# Single-residue replacements in a minibinder against a Zn-dependent protease

The target was a Zn-dependent protease from Actinomycetes, or possibly one domain of it.

Target sequence: MMEQRYETYERARLFFELRDPAEAARILEPLAEEQPGNRTVIELLGRAYFHSAQLSRAEETFRRLVDLDPCNAWAHEVLARTLERQSRPGEAEPFRKLALAMGGKTAY

Starting binder sequence: HLTPRERSRRNGLNILAEILKLLAEAKADGEPRTAALFEAEYRKIFKAIAAEFPSVTPEEVLRFYRAL

Co-folded model of the target and the binder:
Amino acid sequence: MMEQRYETYERARLFFELRDPAEAARILEPLAEEQPGNRTVIELLGRAYFHSAQLSRAEETFRRLVDLDPCNAWAHEVLARTLERQSRPGEAEPFRKLALAMGGKTAY
Amino acid sequence: HLTPRERSRRNGLNILAEILKLLAEAKADGEPRTAALFEAEYRKIFKAIAAEFPSVTPEEVLRFYRAL
């Protein structure tokens, strides 16, 4: 028997995998608001915004993820990538350096 | 030799030391906005690490930094 929150998350993940990240984000927004500390939900929401080209929202969401998990190399790297997609490579470079300091080099 | 908890603590100290190196480099490069960002990140990360490992001190981080 699936929990309603788990069912909602899995529905969003399905839309994300079916290449509808905008719908995935729409589903995840209330879940992320209900569970502001849930790294798994925040991560997928950020990815959904990123892949639906909602780059300002992706940036905001990945900054939340970095705050929740400050030593997460992957989170710093995807924040940097989000800034690069917004044509802000100078602002991205410090986050790429932070990701390297944390032992990260890849998206995950 | 080190336990998983002791390794995690050492990794945290190494991360903080590497951020201090980034801060020093940004200052040497004359990049005050970048330096301010690294200082803010250092304070945030130090707070998180110290919450997990209360015995961590700025002096210990500096020792790790000097060893780089």
């Amino acid at each position: 028997m699936m929990e309603q929150r788990y069912e909602t998350y899995e529905r969003a993940r399905l839309f994300f995998e079916l290449r509808d990240p905008a719908e995935a984000a729409r589903i995840l927004e209330p879940l992320a608001e209900e569970q502001p500390g849930n790294r798994t939900v925040i991560e997928l929401l950020g990815r959904a915004y990123f892949h639906s080209a909602q780059l300002s929202r992706a940036e905001e969401t990945f900054r939340r993820l970095v705050d929740l998990d400050p030593c997460n190399a992957w989170a710093h790297e995807v924040l940097a990538r989000t800034l690069e997609r917004q044509s802000r490579p100078g602002e991205a470079e410090p986050f790429r350096k932070l990701a390297l300091a944390m032992g990260g080099k890849t998206a995950y | 030799h080190l336990t998983p908890r002791e390794r995690s603590r050492r990794n945290g100290l190494n991360i903080l030391a590497e951020i201090l190196k980034l801060l020093a480099e940004a200052k040497a490069d004359g990049e005050p906005r970048t330096a301010a960002l690294f200082e803010a990140e250092y304070r945030k990360i130090f707070k998180a690490i110290a919450a997990e490992f209360p015995s961590v001190t700025p002096e210990e981080v500096l020792r790790f930094y000097r060893a780089l």

All structures and effects on binding were estimates from a predictive model, presumably reasonable but not measured.

## Glu41Thr

Glu41, in the binder's second helix, lay against target Leu98 and was replaced with threonine. Computed binding went up sharply, and the variant became the best design so far. Thr41 kept the contact with Leu98, and binder Leu37 now reached that residue too. The likely reason was that a charged carboxylate is costly to bury beside a leucine, whereas the shorter, neutral threonine can offer it a methyl group.

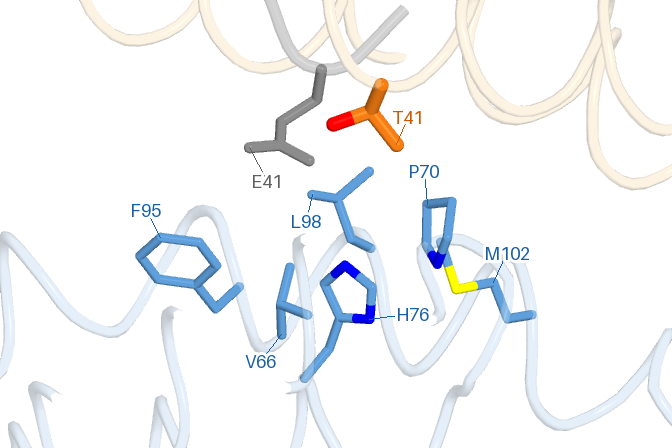
Glu41Thr, with the old side chain in gray, the new one in orange and target residues, including His76, Phe95, Leu98 and Met102, in blue. Throughout, dashed lines are the polar contacts of just the one model drawn; the discussion ignores those that don't recur across predictions.

## Ile45Ala

One turn further along the same helix, Ile45, which rested on the target loop residues Pro70 and Cys71, was changed to alanine. This variant ranked higher, and Ala45 was carried forward with Thr41 in the best design so far. Alanine only grazed the two loop residues, but binder Ile49 gained a contact with Cys71. Removing bulk probably let the helix settle more comfortably against the loop.

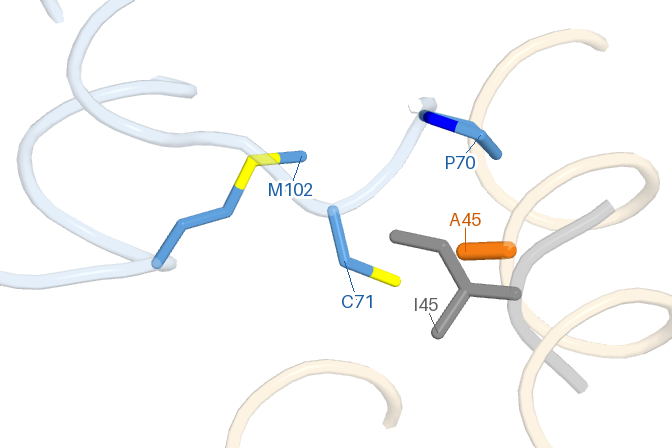
Ile45Ala beside target Pro70, Cys71 and Met102.

## Leu22Val

Valine replaced Leu22, a residue of the binder's first helix that contacted Lys97 and Leu98 on a target helix. The variant ranked far below the best design so far, and the binder could no longer be placed reliably on the target. Valine is shorter than leucine and less suited to a helix, so it may have failed to cover this nonpolar patch.

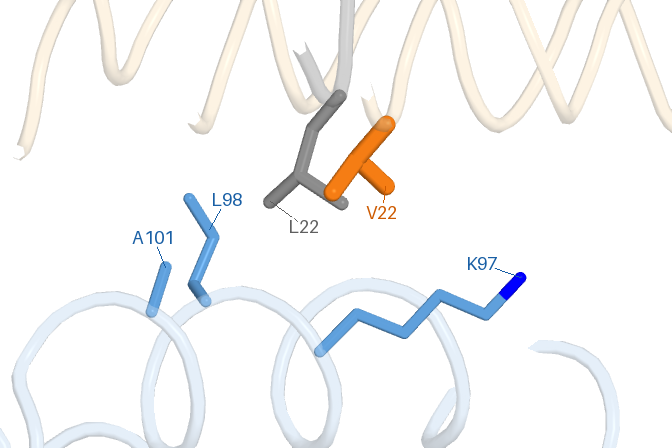
Leu22Val with target Lys97, Leu98 and Ala101.

## Ala45Leu

Binder Ala45, in light contact with target Pro70 and Cys71, was replaced with leucine. Computed binding dropped steeply, and alanine was retained. Leu45 did lie against Cys71, but binder Ile49 lost its own contact with that residue, and binder Glu18 parted from target Ala101. These losses suggested that the larger side chain propped the binder away from the surface.

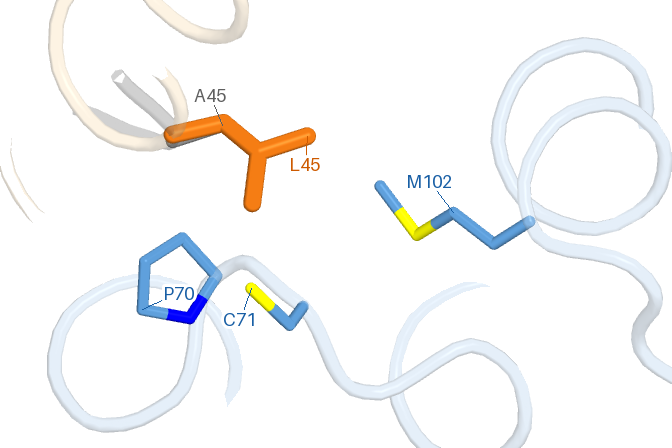
Ala45Leu near target Pro70, Cys71 and Met102.

## Glu18Arg

In the binder's first helix, Glu18 touched target Ala101, and replacing it with arginine reversed its charge. The ranking was essentially unchanged, so Glu18 stayed. Arg18 preserved the contact and added a hydrogen bond to the backbone of Ala101. A bond of this kind has to compete with water, which may be why it brought no clear benefit.

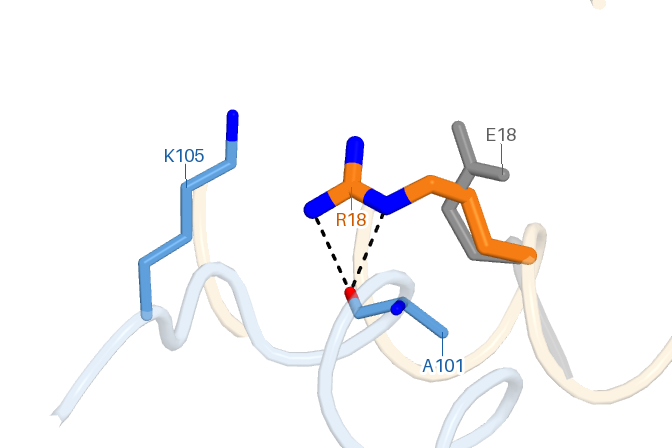
Glu18Arg alongside target Ala101 and Lys105.

## Ile15Tyr

Ile15, also in the first helix, met the side chain of target Met102 and was exchanged for tyrosine. This variant ranked much worse and was set aside. Tyr15 contacted target Cys71, Ala101 and Met102 and formed a hydrogen bond to the backbone of Pro70, while binder Ile19 lost touch with target Leu98. The bulky ring apparently made its new contacts at the expense of more valuable nonpolar packing nearby.

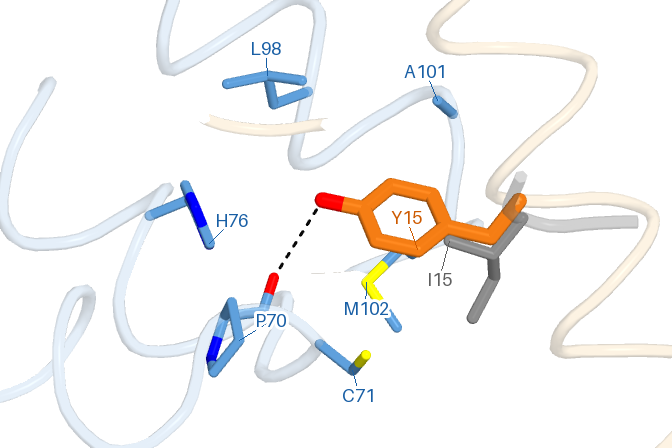
Ile15Tyr among target Pro70, Cys71, His76, Leu98, Ala101 and Met102.

## Phe38Leu

Phe38, in the binder's second helix, spanned target Pro94 and Leu98 and was changed to leucine. Computed binding went down, and the replacement was not kept. Leu38 still reached Leu98 but no longer met Pro94. Hydrophobic character alone seemed insufficient here, probably because the phenyl ring had the reach and shape to cover neighboring turns of the target helix.

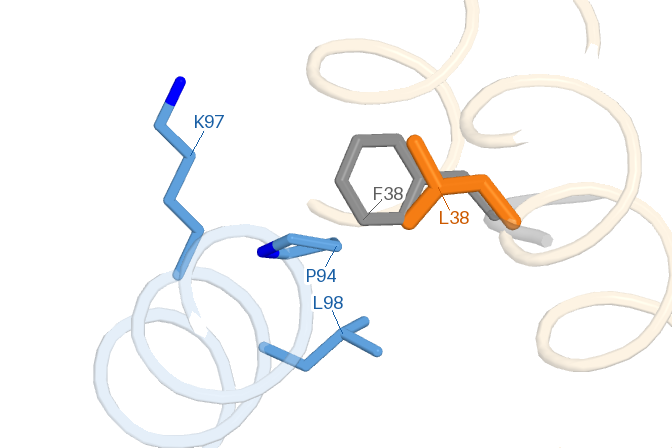
Phe38Leu with target Pro94, Lys97 and Leu98.

## Ser8Arg

Arginine was placed at binder Ser8, an early first-helix position without a consistent target contact. The variant ranked about level with the best design so far and was not adopted. The longer side chain just brushed target Tyr108, at the end of the target chain, in a contact presumably too slight to matter.

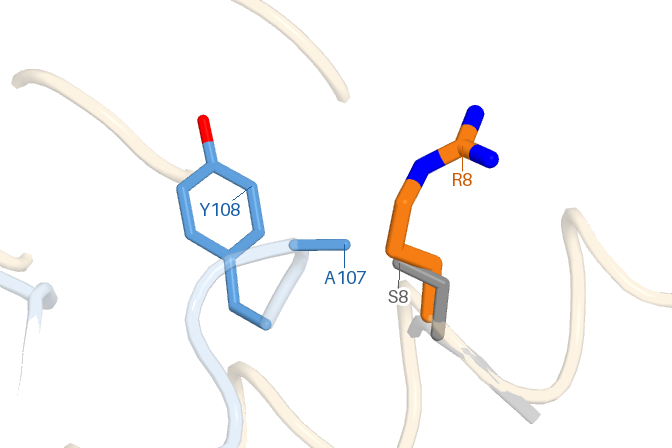
Ser8Arg near target Ala107 and Tyr108.

## Phe53Tyr

Phe53 sat in a binder loop, had no persistent contact with the target, and was replaced with tyrosine. Computed binding stayed about the same, and phenylalanine remained. Tyr53 did not engage the target either, so the added hydroxyl group probably had no partner across the interface.

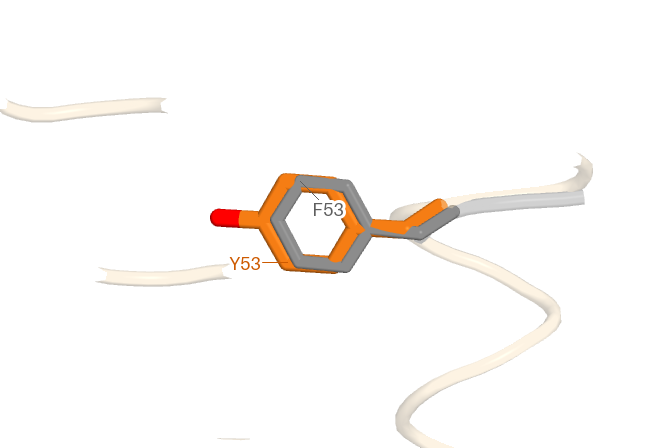
Phe53Tyr, with no target residue close enough to be drawn.

## Leu22Trp

Binder Leu22, which lay across target Lys97 and Leu98, was changed to tryptophan. The variant ranked lower, leaving leucine in place. Trp22 kept those contacts and extended to target Ala101, but the binder shifted. Its Ile15, Leu37 and Phe38 picked up target Ala101, Glu91 and Glu93, respectively, while its Glu18, Thr34 and Leu37 lost target Ala101, Pro94 and Phe95, respectively. Making room for the indole ring seemed to move the second helix partly off a nonpolar patch and toward less suitable charged residues.

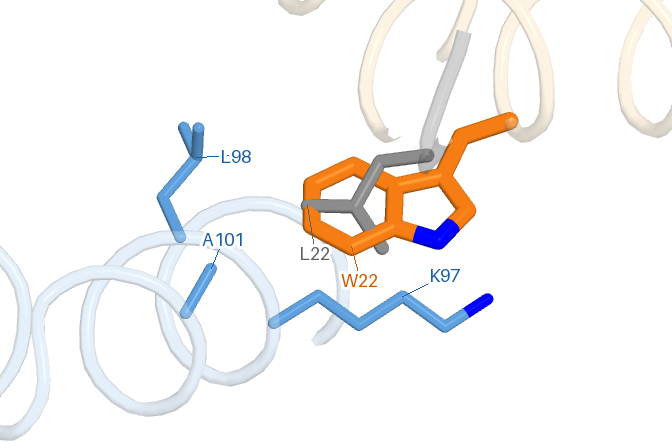
Leu22Trp beside target Lys97, Leu98 and Ala101.

## Leu37Arg

Leu37 of the binder's second helix, in contact with target Pro94 and Phe95, was replaced with arginine. Computed binding fell by a wide margin, and the variant was dropped. No dependable arrangement of the complex emerged, so contacts could not be assigned to Arg37. A plausible cause was the loss of a compact hydrophobic partner for the proline and phenyl rings, together with the cost of bringing a charge against them.

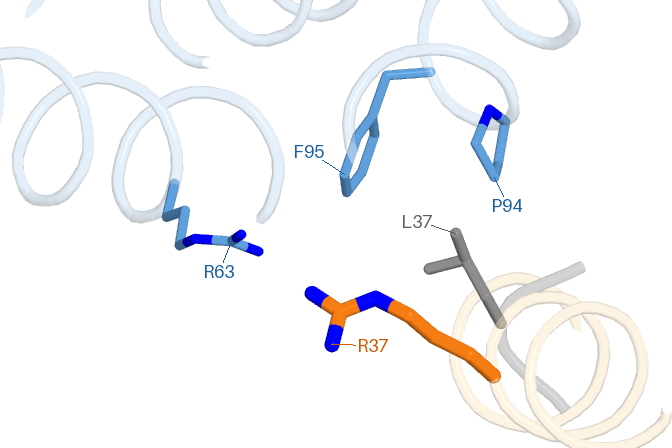
Leu37Arg, laid onto the earlier design's pose, with target Arg63, Pro94 and Phe95.

## Thr41Lys

Lysine took the place of binder Thr41, which touched target Leu98. This variant ranked far worse than the best design so far, and its position on the target was uncertain. Both glutamate and lysine had now fared much worse than threonine, which suggested that the site disfavored long, charged side chains of either sign.

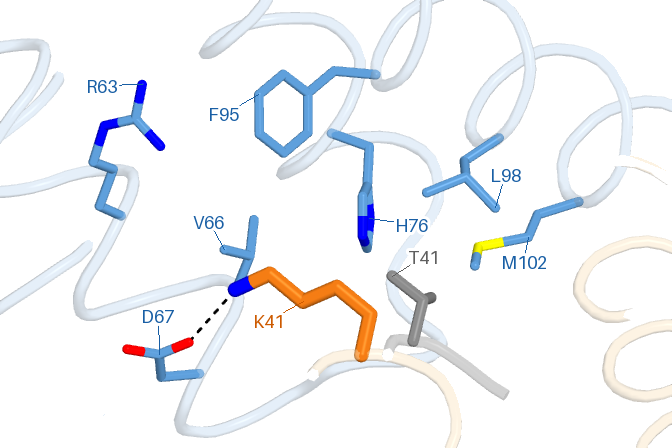
Thr41Lys with target residues including Arg63, Asp67, Phe95 and Leu98.

## Ala26Val

Ala26, late in the binder's first helix and without a stable target contact, was changed to valine. The ranking hardly moved, and alanine was kept. Val26 also made no lasting contact, yet the binder shifted: its Ile15, Leu37 and Phe38 gained target Cys71, Glu91 and Glu93, while its Thr34, Leu37 and Phe38 lost target Pro94, Phe95 and Leu98, in each case respectively. The contacts did not explain why this rearrangement carried no cost. It resembled the shift with Leu22Trp, so movement alone may not have accounted for that variant's lower rank.

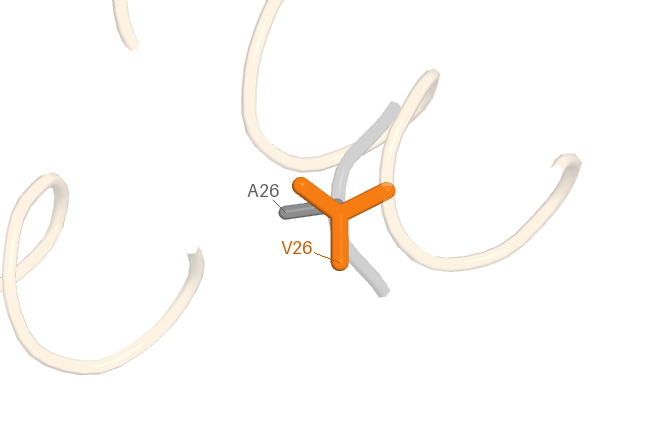
Ala26Val, with no target residue near enough to be shown.

## Pro4Leu

Pro4, at the start of the binder's first helix, made no regular contact with the target and was replaced with leucine. Computed binding was effectively unaltered, and the best design so far stood. Leu4 likewise found no target partner, presumably because this end of the helix lay outside the interface.

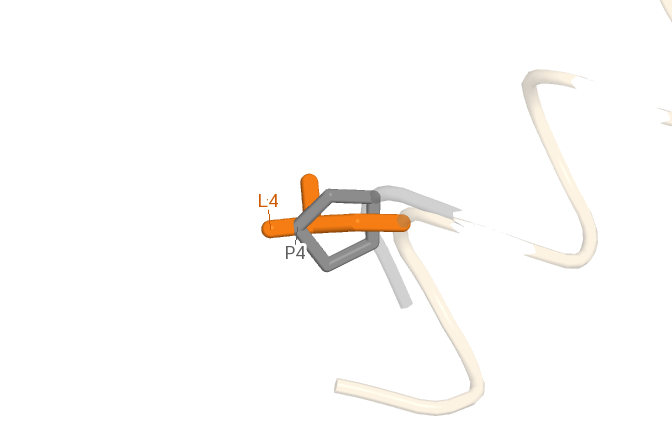
Pro4Leu, with no target residue within drawing distance.

## Ile49Thr

In the binder's second helix, Ile49 leaned on target Cys71 and was exchanged for threonine. The variant ranked about the same and was not carried forward. Thr49 made only glancing contact with Cys71, so close packing here appeared dispensable. This also hinted that the gain from Ile45Ala owed more to relieved crowding than to the contact Ile49 had acquired.

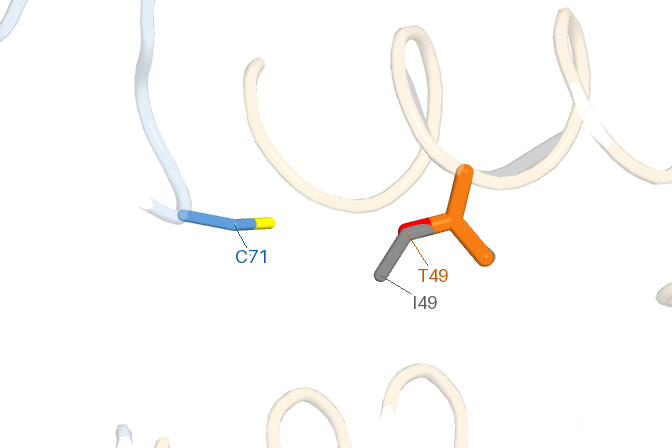
Ile49Thr next to target Cys71.

## Ala45Met

Methionine was introduced at binder Ala45, which skimmed target Pro70 and Cys71. Computed binding went down markedly, and Ala45 stayed. Met45 contacted target Cys71 and Met102, with no contacts lost elsewhere to account for the drop. Taken with isoleucine and leucine, the result suggested that the space beside the loop was too tight even for a flexible large side chain.

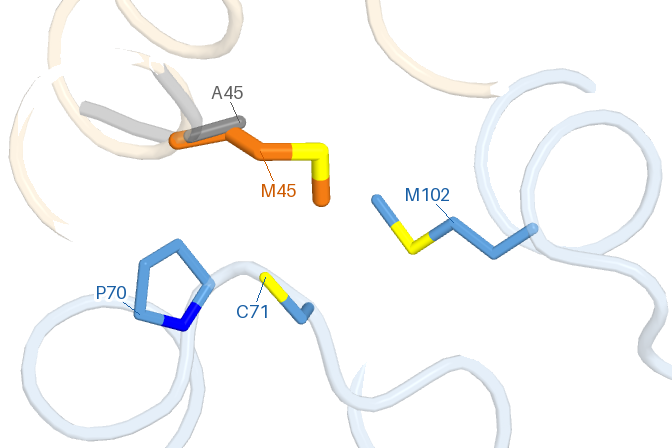
Ala45Met with target Pro70, Cys71 and Met102.

## Ala45Ser

The same alanine, lying lightly against target Pro70 and Cys71, was replaced with serine. The variant ranked far lower, gave no trustworthy binding geometry, and was discarded. Small size was evidently not the only requirement. The hydroxyl group may have been shielded from water without finding a hydrogen-bond partner, and serine also supports a helix less well than alanine.

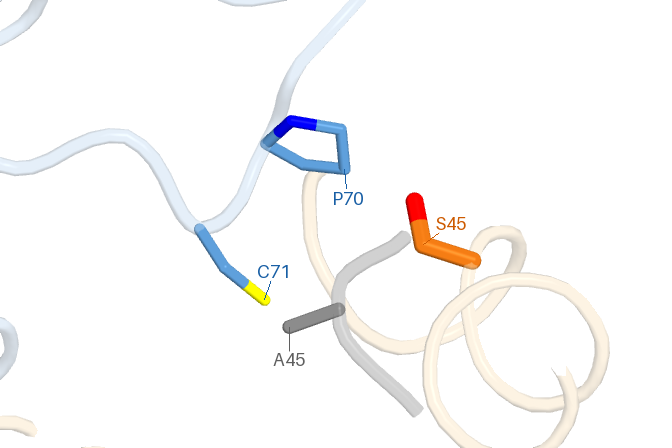
Ala45Ser, superimposed on the earlier design's pose, with target Pro70 and Cys71.

## Phe38Trp

Binder Phe38, which bridged target Pro94 and Leu98, was changed to tryptophan. A large fall in computed binding followed, and phenylalanine was retained. The complex was too uncertain for new contacts to be read, but the fused rings were probably too bulky for the site. Since the smaller leucine had also ranked lower, the position seemed closely matched to a phenyl ring.

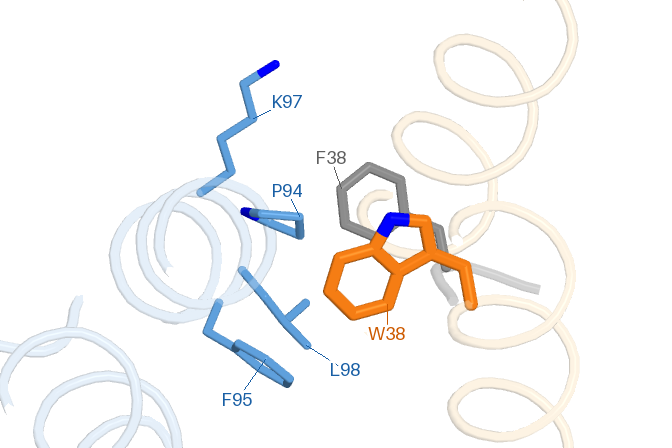
Phe38Trp among target Pro94, Phe95, Lys97 and Leu98.

## Glu18His

Histidine replaced binder Glu18, the first-helix neighbor of target Ala101. The variant ranked on a par with the best design so far, which was left unchanged. His18 maintained the contact with Ala101. The similar results for glutamate, arginine and histidine pointed to a partly exposed position where charge mattered little.

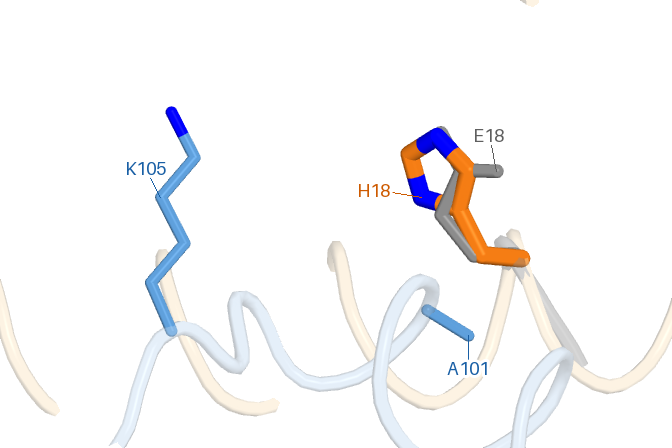
Glu18His beside target Ala101 and Lys105.

## The resulting design

The best design overall carried Glu41Thr and Ile45Ala. It ranked far higher than the starting binder, and its interface was predicted with confidence.

Final binder sequence: HLTPRERSRRNGLNILAEILKLLAEAKADGEPRTAALFEATYRKAFKAIAAEFPSVTPEEVLRFYRAL

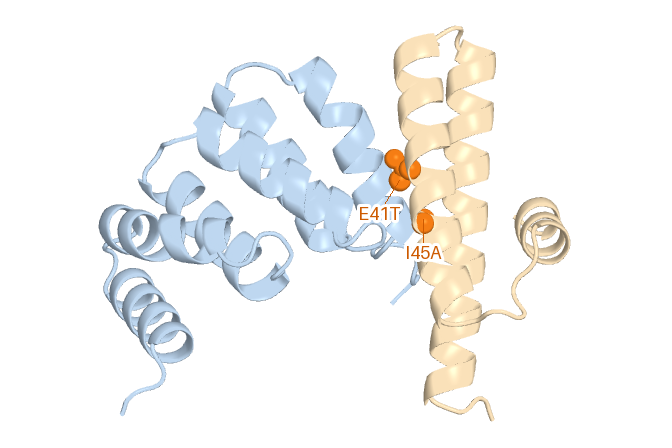
The whole final complex, with the target in pale blue, the binder in pale orange and the side chains changed by Glu41Thr and Ile45Ala as orange spheres.

## What the predictions favored for this target

The predictions favored a closely fitted, largely nonpolar binder face against the target helix running from Pro94 to Met102. Binder Ile19, Leu22, Phe38 and Thr41 surrounded target Leu98, binder Thr34, Leu37 and Phe38 covered the patch at target Pro94 and Phe95, and binder Ile15 met target Met102. Alongside these, binder Lys44 formed a salt bridge with target Asp67 and touched Pro70. Ile19, Thr34 and Lys44 were never varied, so their importance remained untested.

Among the binder residues compared, the preferred choices were isoleucine at position 15, leucine at 22 and 37, phenylalanine at 38, the short, neutral threonine at 41, and the small, nonpolar alanine at 45, facing the target loop at Pro70 and Cys71. Positions 4, 8, 18, 26, 49 and 53 tolerated the replacements tried without benefiting from them.

The predictions disfavored charge at binder positions 37 and 41, larger aromatic rings at 15, 22 and 38, smaller side chains at 22 and 38, and either bulk or a hydroxyl group at 45. Matching the size and polarity of each site did more for computed binding than adding contacts or hydrogen bonds.